Researcher: The target is nicotinamide-nucleotide adenylyltransferase from Thermococcus kodakarensis.

Target sequence: MVKRGLFVGRFQPVHNGHIKALEFVFSQVDEVIIGIGSAQASHTLKNPFTTSERMEMLIRALEEAELTEKRYYLIPLPDINFNAIWATYVVSMVPRFDVVFTGNSLVAQLFREKGYEVIVQPMFRKDILSATEIRRRMVEGEPWEELVPRSVAEFIREIKGVERIKMLATNLESSEKELQAPIRIPEF

Starting minibinder: QLRYLSEEKFERLVRLAYRYLQRNPALWAEVSGMTYEQFRELFREAIEELAANGLDLNDDDDAPGLSWEDQAEVFARLAMEYLRERRRRQ

Backbone model:
């Protein structure tokens, strides 16, 4: 019987810590479902990249890391308005899976409450390998490329991603100083 | 490496969690004999148990897009599980 694992992340952007985690996940199961969280979000400082761009980053990074021998699925997971049932929602949106891999306490608790097996993975170099730190470096003009797979850095340059993030940081500052409250959609 | 919740995030979550329990009569009945300070310590103990098991409490990068209120509800349920387990052992 095929053993299938679930790994959920936002990948904003994909970084070396994600690939180290996926190396472990692929070693433990036959197939991997990679859930792309907050799939509806793009072009904000917290979520600068579209889901299609994040999928491209994953595809390139997995090829570079030679993690393509086992089948994997890329599944967009938009946020929902009924947040208390998020784990049930994920179960309804992805193929059947046997185990969840996460280092995130919120994800672990949500799936554990629903009776799913959760395997805690260690975080690798979390002091510098986080998407938040990488985005900060992009805004400030600090070196960031060593923190992501080479193919991801190339892709981000191809789409002018650093320029996008810097522009988003500048526009946010201007909007906060000059404008009435923007139209908002509810957060999940 | 073990990471704890920042004090700012902890205080916000525990306040919201307490408020959530007050609005839920079945859950409130289980903690109504506690002061806020007693609940706050229970909440801290439950959160620290997660950290001792290797889970990262400060990883906002991979968290689902849940509001502060929804996160507080999840951790309130965690604290209740911890309380029930502790009572069974006594």

All structures and outcomes here are computed, and none has been checked by experiment.

What does Phe75Ile do in the binder's fourth helix?

Modeller: The mutant scores below the parent. Phe75 rests against target Leu106, whereas with isoleucine the binder cannot be placed reliably. The shorter, branched side chain may not reach that leucine as well as the ring does.

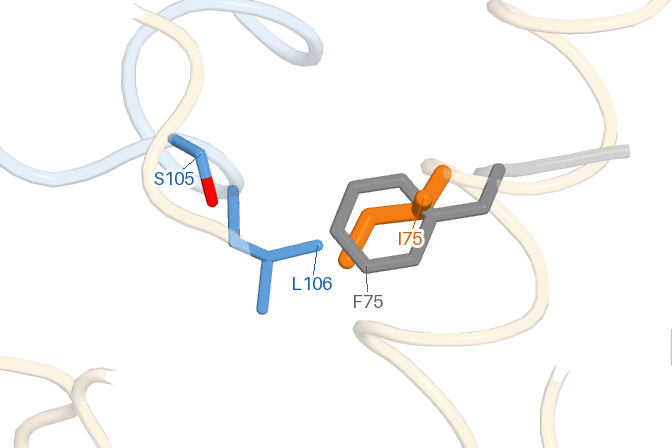
Phe75Ile laid onto the parent's pose, with the old side chain gray, the new one orange, and target Ser105 and Leu106 blue. Each close-up shows one of several predicted models, with close polar atoms joined by dashes; the text follows the consensus of the predictions, so the two can differ.

Researcher: And Asp56Asn, in the loop before that helix?

Modeller: Computed binding goes down sharply. Asp56 hydrogen-bonds through its backbone to target Gly103 and Ser105 and forms a salt bridge with Lys126. Asparagine could keep the backbone bonds, so the missing charge is a likely cause, though there is no dependable mutant structure to check.

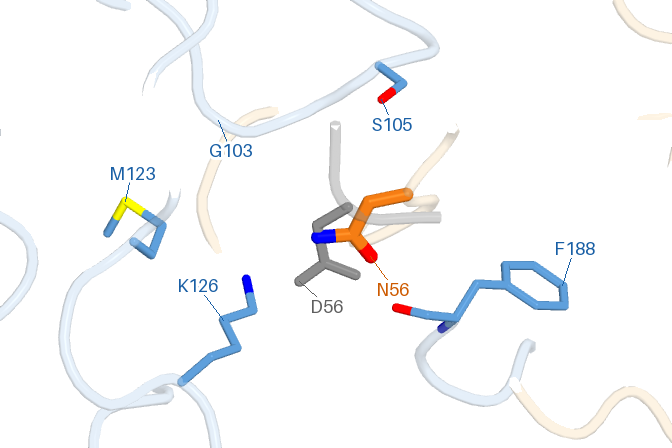
Asp56Asn beside target Gly103, Ser105 and Lys126.

Researcher: What about Leu66Gln+Leu78Ala?

Modeller: That is a large predicted loss, with no settled binding mode. In the parent, loop residue Leu66 lies against target Asn83 and Leu106, and Leu78 in helix 4 meets target Gln109. Making one polar and shortening the other probably weakens packing, but their effects cannot be separated.

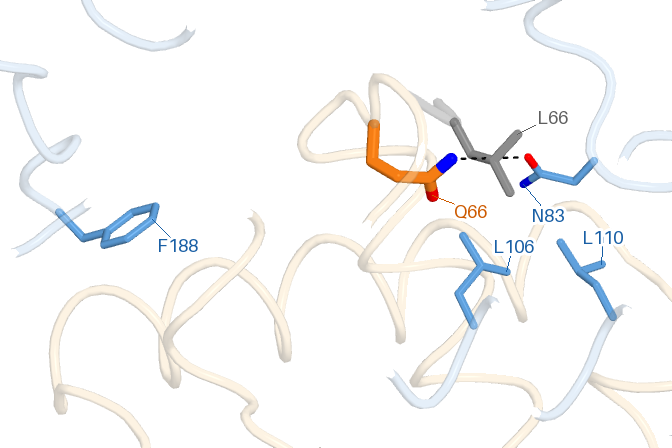
Leu66Gln with target Asn83, Leu106 and Leu110.

Researcher: How does Asp60Phe fare?

Modeller: The modelled interface deteriorates badly, and the binder's placement becomes uncertain. Asp60 only grazes target Arg10, so its contacts explain little. A bulky, uncharged ring may be a poor fit for an acidic loop near an arginine.

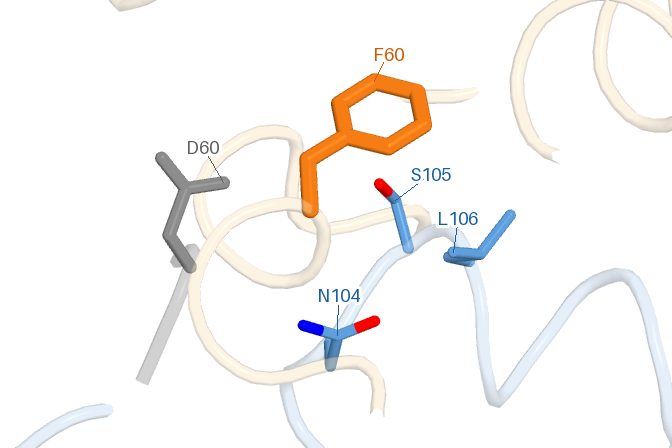
Asp60Phe superimposed on the parent's pose, near target Asn104, Ser105 and Leu106.

Researcher: What happens with Leu50Thr+Leu78Ser?

Modeller: It is far inferior by the score and yields no convincing complex. Leu50 in helix 3 just brushes target Ser105, while Leu78 leans on target Gln109. Both mutants that shrink Leu78 fare poorly, suggesting that its bulk matters, but each carries a second substitution.

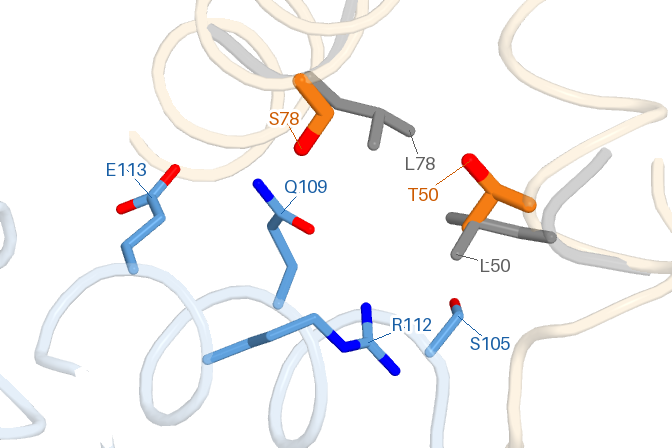
Leu50Thr+Leu78Ser overlaid on the parent's pose, with target Ser105, Gln109, Arg112 and Glu113.

Researcher: And Asp70Glu, in helix 4?

Modeller: Computed binding goes up markedly, and this mutant becomes the parent. Asp70 already touches and hydrogen-bonds to target Asn83. Glutamate keeps those interactions, adds a bond to the Asn83 backbone and reaches target Asn81. Its extra methylene seems to carry the same charge to a better spot on this target loop. Elsewhere, binder Asp59 gains packing and a hydrogen bond with target Asn104.

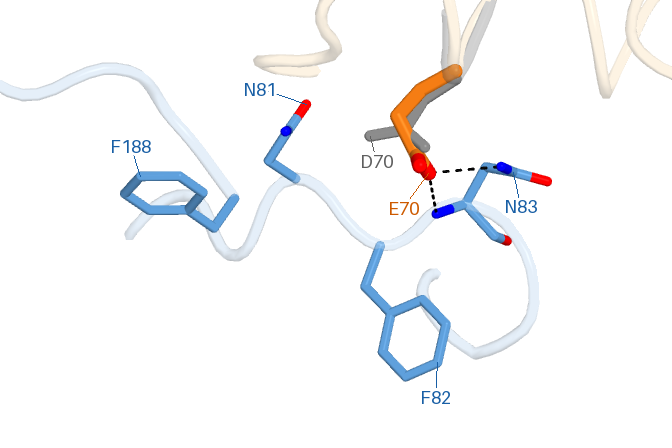
Asp70Glu alongside target Asn81, Phe82 and Asn83.

Researcher: What does Arg77Asn do in the same helix?

Modeller: It scores far below the new parent. Arg77 hydrogen-bonds to target Asn83 and forms a salt bridge with Glu113. The mutant has no trustworthy pose, plausibly because asparagine lacks both the charge and the length to link them.

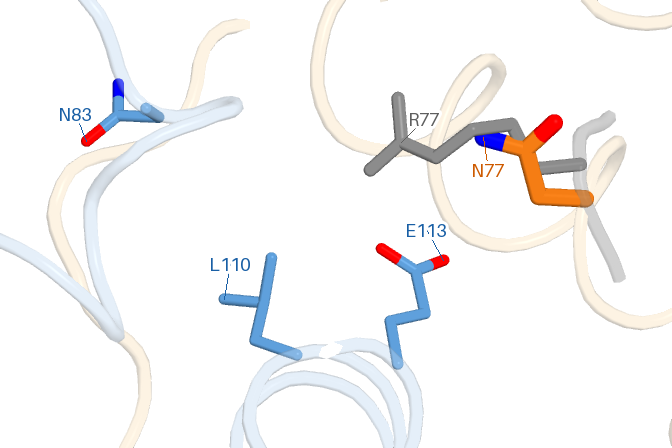
Arg77Asn with target Asn83, Leu110 and Glu113.

Researcher: How about Pro64Ile, in the loop?

Modeller: A large predicted loss follows. Pro64 nestles against target Trp86 and Leu106, but isoleucine retains only Trp86. Although new contacts appear nearby, binder Asp62, Gly65 and Glu70 lose interactions with target Gly9, Asp79 and Asn81, respectively. Proline's rigid ring probably shapes the loop as well as fitting this hydrophobic patch.

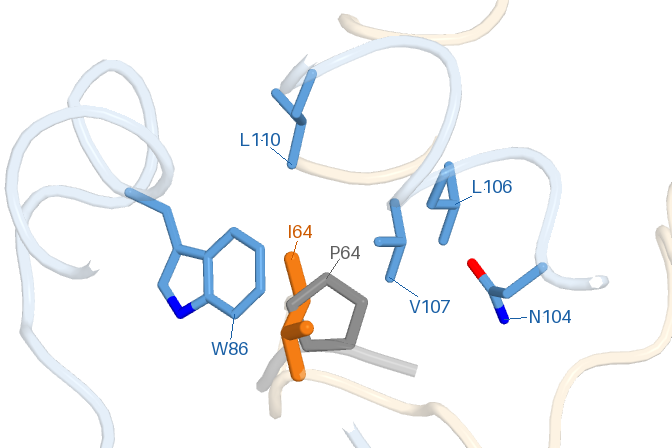
Pro64Ile among target Trp86, Leu106, Val107 and Leu110.

Researcher: And Asp59Arg+Pro64Leu?

Modeller: Computed binding drops steeply, leaving no well-defined complex. Asp59 hydrogen-bonds to target Asn104 and pairs with Lys126, which arginine would be expected to repel. Leucine also removes the proline ring from target Trp86 and Leu106. Either substitution could be responsible.

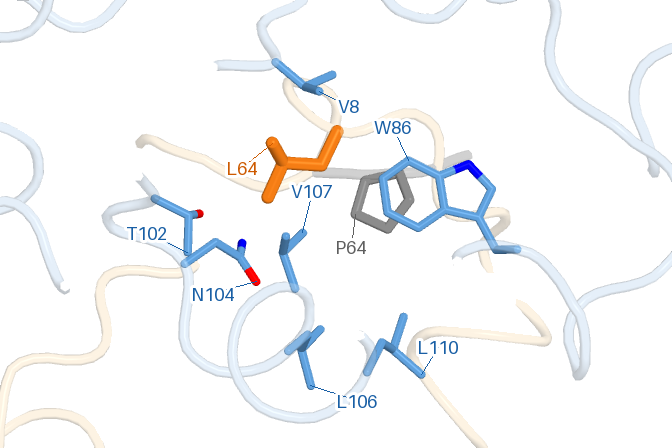
Pro64Leu with target Trp86, Asn104, Leu106 and Val107.

Researcher: What comes of Glu73Gln, in helix 4?

Modeller: By the score, it is much inferior to the parent. Both side chains hydrogen-bond to target Asn83, and binder Asp62 even gains a contact with target Asn104. The contacts do not explain this result.

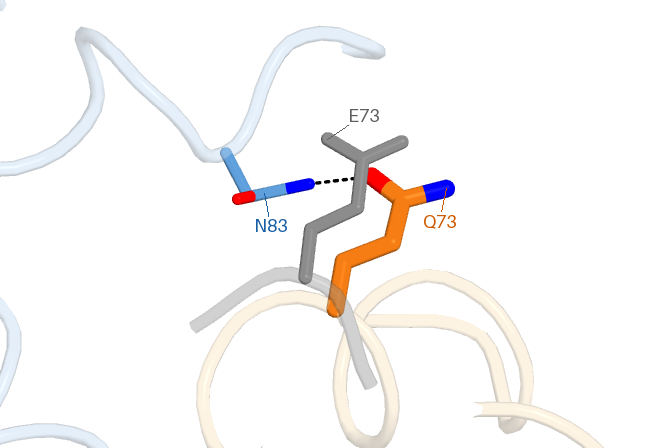
Glu73Gln next to target Asn83.

Researcher: What about Asp56Gln+Leu66Phe?

Modeller: The modelled interface deteriorates severely, with no reliable placement. In this parent, the Asp56 backbone bonds to target Gly103 and Ser105, and Leu66 sits against target Asn81 and Asn83. Glutamine removes a charge, as asparagine did, and phenylalanine may crowd the target loop, but neither effect is isolated.

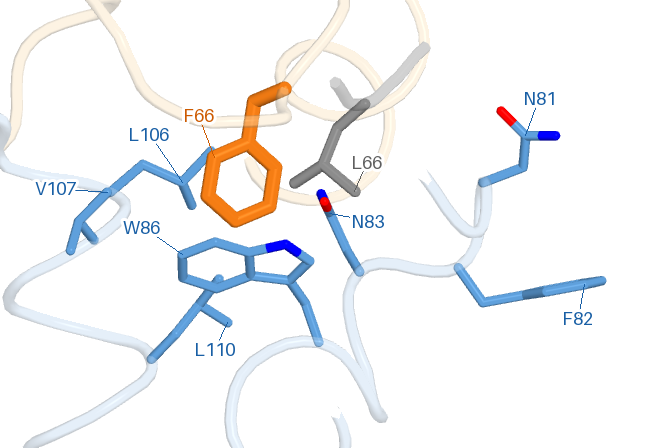
Leu66Phe near target Asn81, Asn83, Trp86 and Leu106.

Researcher: And Glu73Gln+Val74Ile?

Modeller: The pair scores well below the parent. Gln73 has no lasting target contact here. Ile74 keeps valine's contacts with target Leu106, Gln109 and Leu110 but loses Asn83. In the loop, binder Asp61 gains hydrogen bonds, while Asp59 lets go of target Asn104 and Asp60 loses its salt bridge to target Arg10. Glu73Gln is already costly alone, so isoleucine's share is unclear.

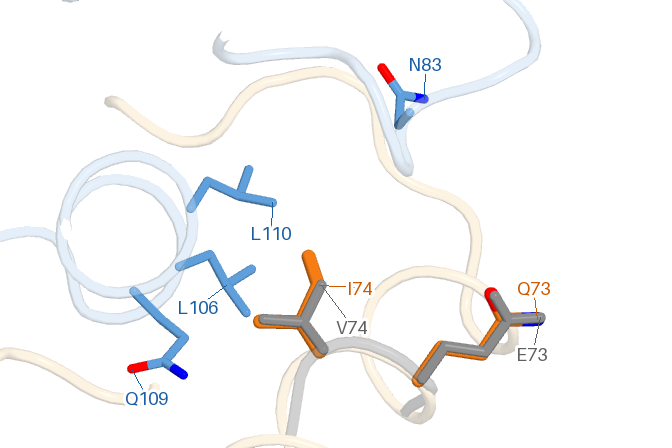
Glu73Gln+Val74Ile facing target Asn83, Leu106, Gln109 and Leu110.

Researcher: How does Ala63Gly+Trp68Leu fare?

Modeller: The modelled interface improves, and both substitutions join Glu70 in the parent. Neither site does much directly: loop position 63 goes from skimming target Arg10 and Asn104 to skimming Asn104 and Val107, and position 68 in helix 4 has no stable target contact before or after.

Around them, binder Leu50 settles against target Ser105. The salt bridge to target Arg10 passes from binder Asp60 to Asp61, which also rearranges its backbone bonding to Arg10 and loses a hydrogen bond to target His15. Glycine may let the loop adjust, but the leucine could contribute too.

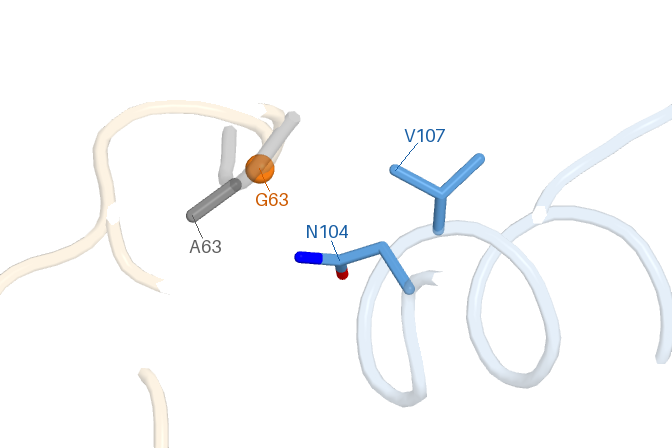
Ala63Gly beside target Asn104 and Val107.

Researcher: What does Leu55Phe+Leu57Val do in the loop?

Modeller: Computed binding goes down. Phe55 covers the same target residues as leucine, Gly103, Ser105, Ala108 and Val120, and position 57 still only brushes Ser105. Binder Asp60 loses a salt bridge to target Lys46, while contacts form elsewhere with target Asn81 and Glu113. These mixed changes offer no clear cause.

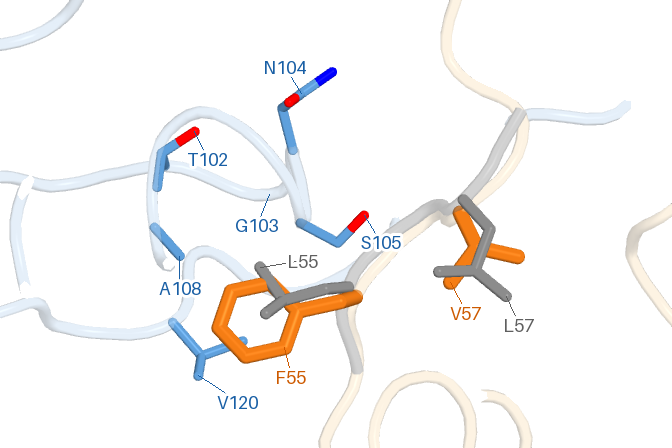
Leu55Phe+Leu57Val with target Gly103, Ser105, Ala108 and Val120.

Researcher: And Gly63Tyr?

Modeller: That brings a heavy predicted loss, and the binder finds no consistent position. Gly63 lightly touches target Asn104 and Val107. Tyrosine may be too large for that space, or may restrict a bend in the loop.

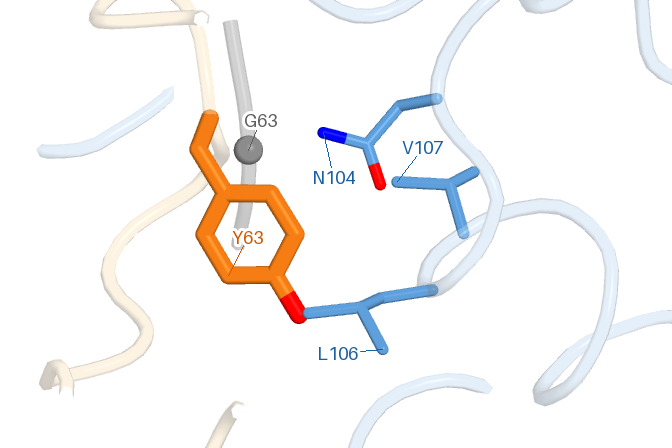
Gly63Tyr near target Asn104, Leu106 and Val107.

Researcher: Which design is best overall?

Modeller: The one carrying Ala63Gly+Trp68Leu+Asp70Glu. It scores far above the starting design, and its interface is predicted with confidence.

Its sequence: QLRYLSEEKFERLVRLAYRYLQRNPALWAEVSGMTYEQFRELFREAIEELAANGLDLNDDDDGPGLSLEEQAEVFARLAMEYLRERRRRQ

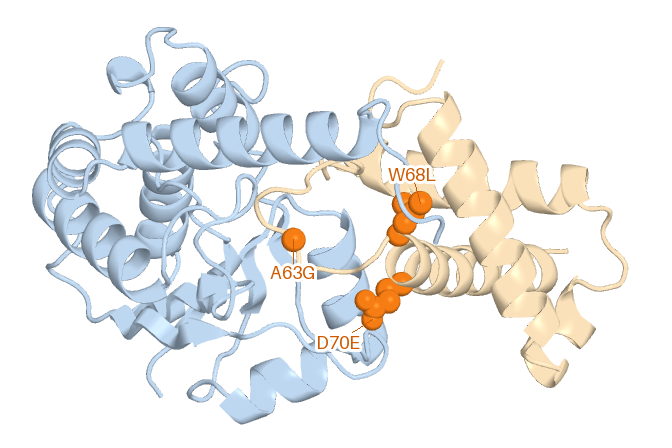
The whole final complex, with the target pale blue, the binder pale orange, and Ala63Gly, Trp68Leu and Asp70Glu as orange spheres.

Researcher: What does this target want from a binder?

Modeller: The predictions favor an acidic loop followed by a helix that combines polar bonds with hydrophobic packing. In the loop, binder Asp56 and Asp59 pair with target Lys126, Asp60 with Lys46, and Asp61 with Arg10 and Arg135, while Asp62 hydrogen-bonds to target His18. Leucine suits binder position 55, beside the Asp56 backbone bonds. A small residue suits 63, and proline suits 64, against target Trp86 and Leu106.

In helix 4, the clearest predicted gain is glutamate at 70, long enough to reach target Asn81 and the Asn83 backbone. Binder Glu73 and Arg77 also bond to Asn83, with the arginine bridging to target Glu113. Binder Val74, Phe75 and Leu78 supply nonpolar cover over target Leu106, Gln109 and Leu110.

The predictions argue against neutralizing binder Asp56, Glu73 or Arg77, putting aromatic rings at 60 or 63, replacing Pro64, or trading Phe75 for isoleucine. Keeping Leu55, Leu66 and Leu78 also looks prudent, though that evidence comes only from paired substitutions.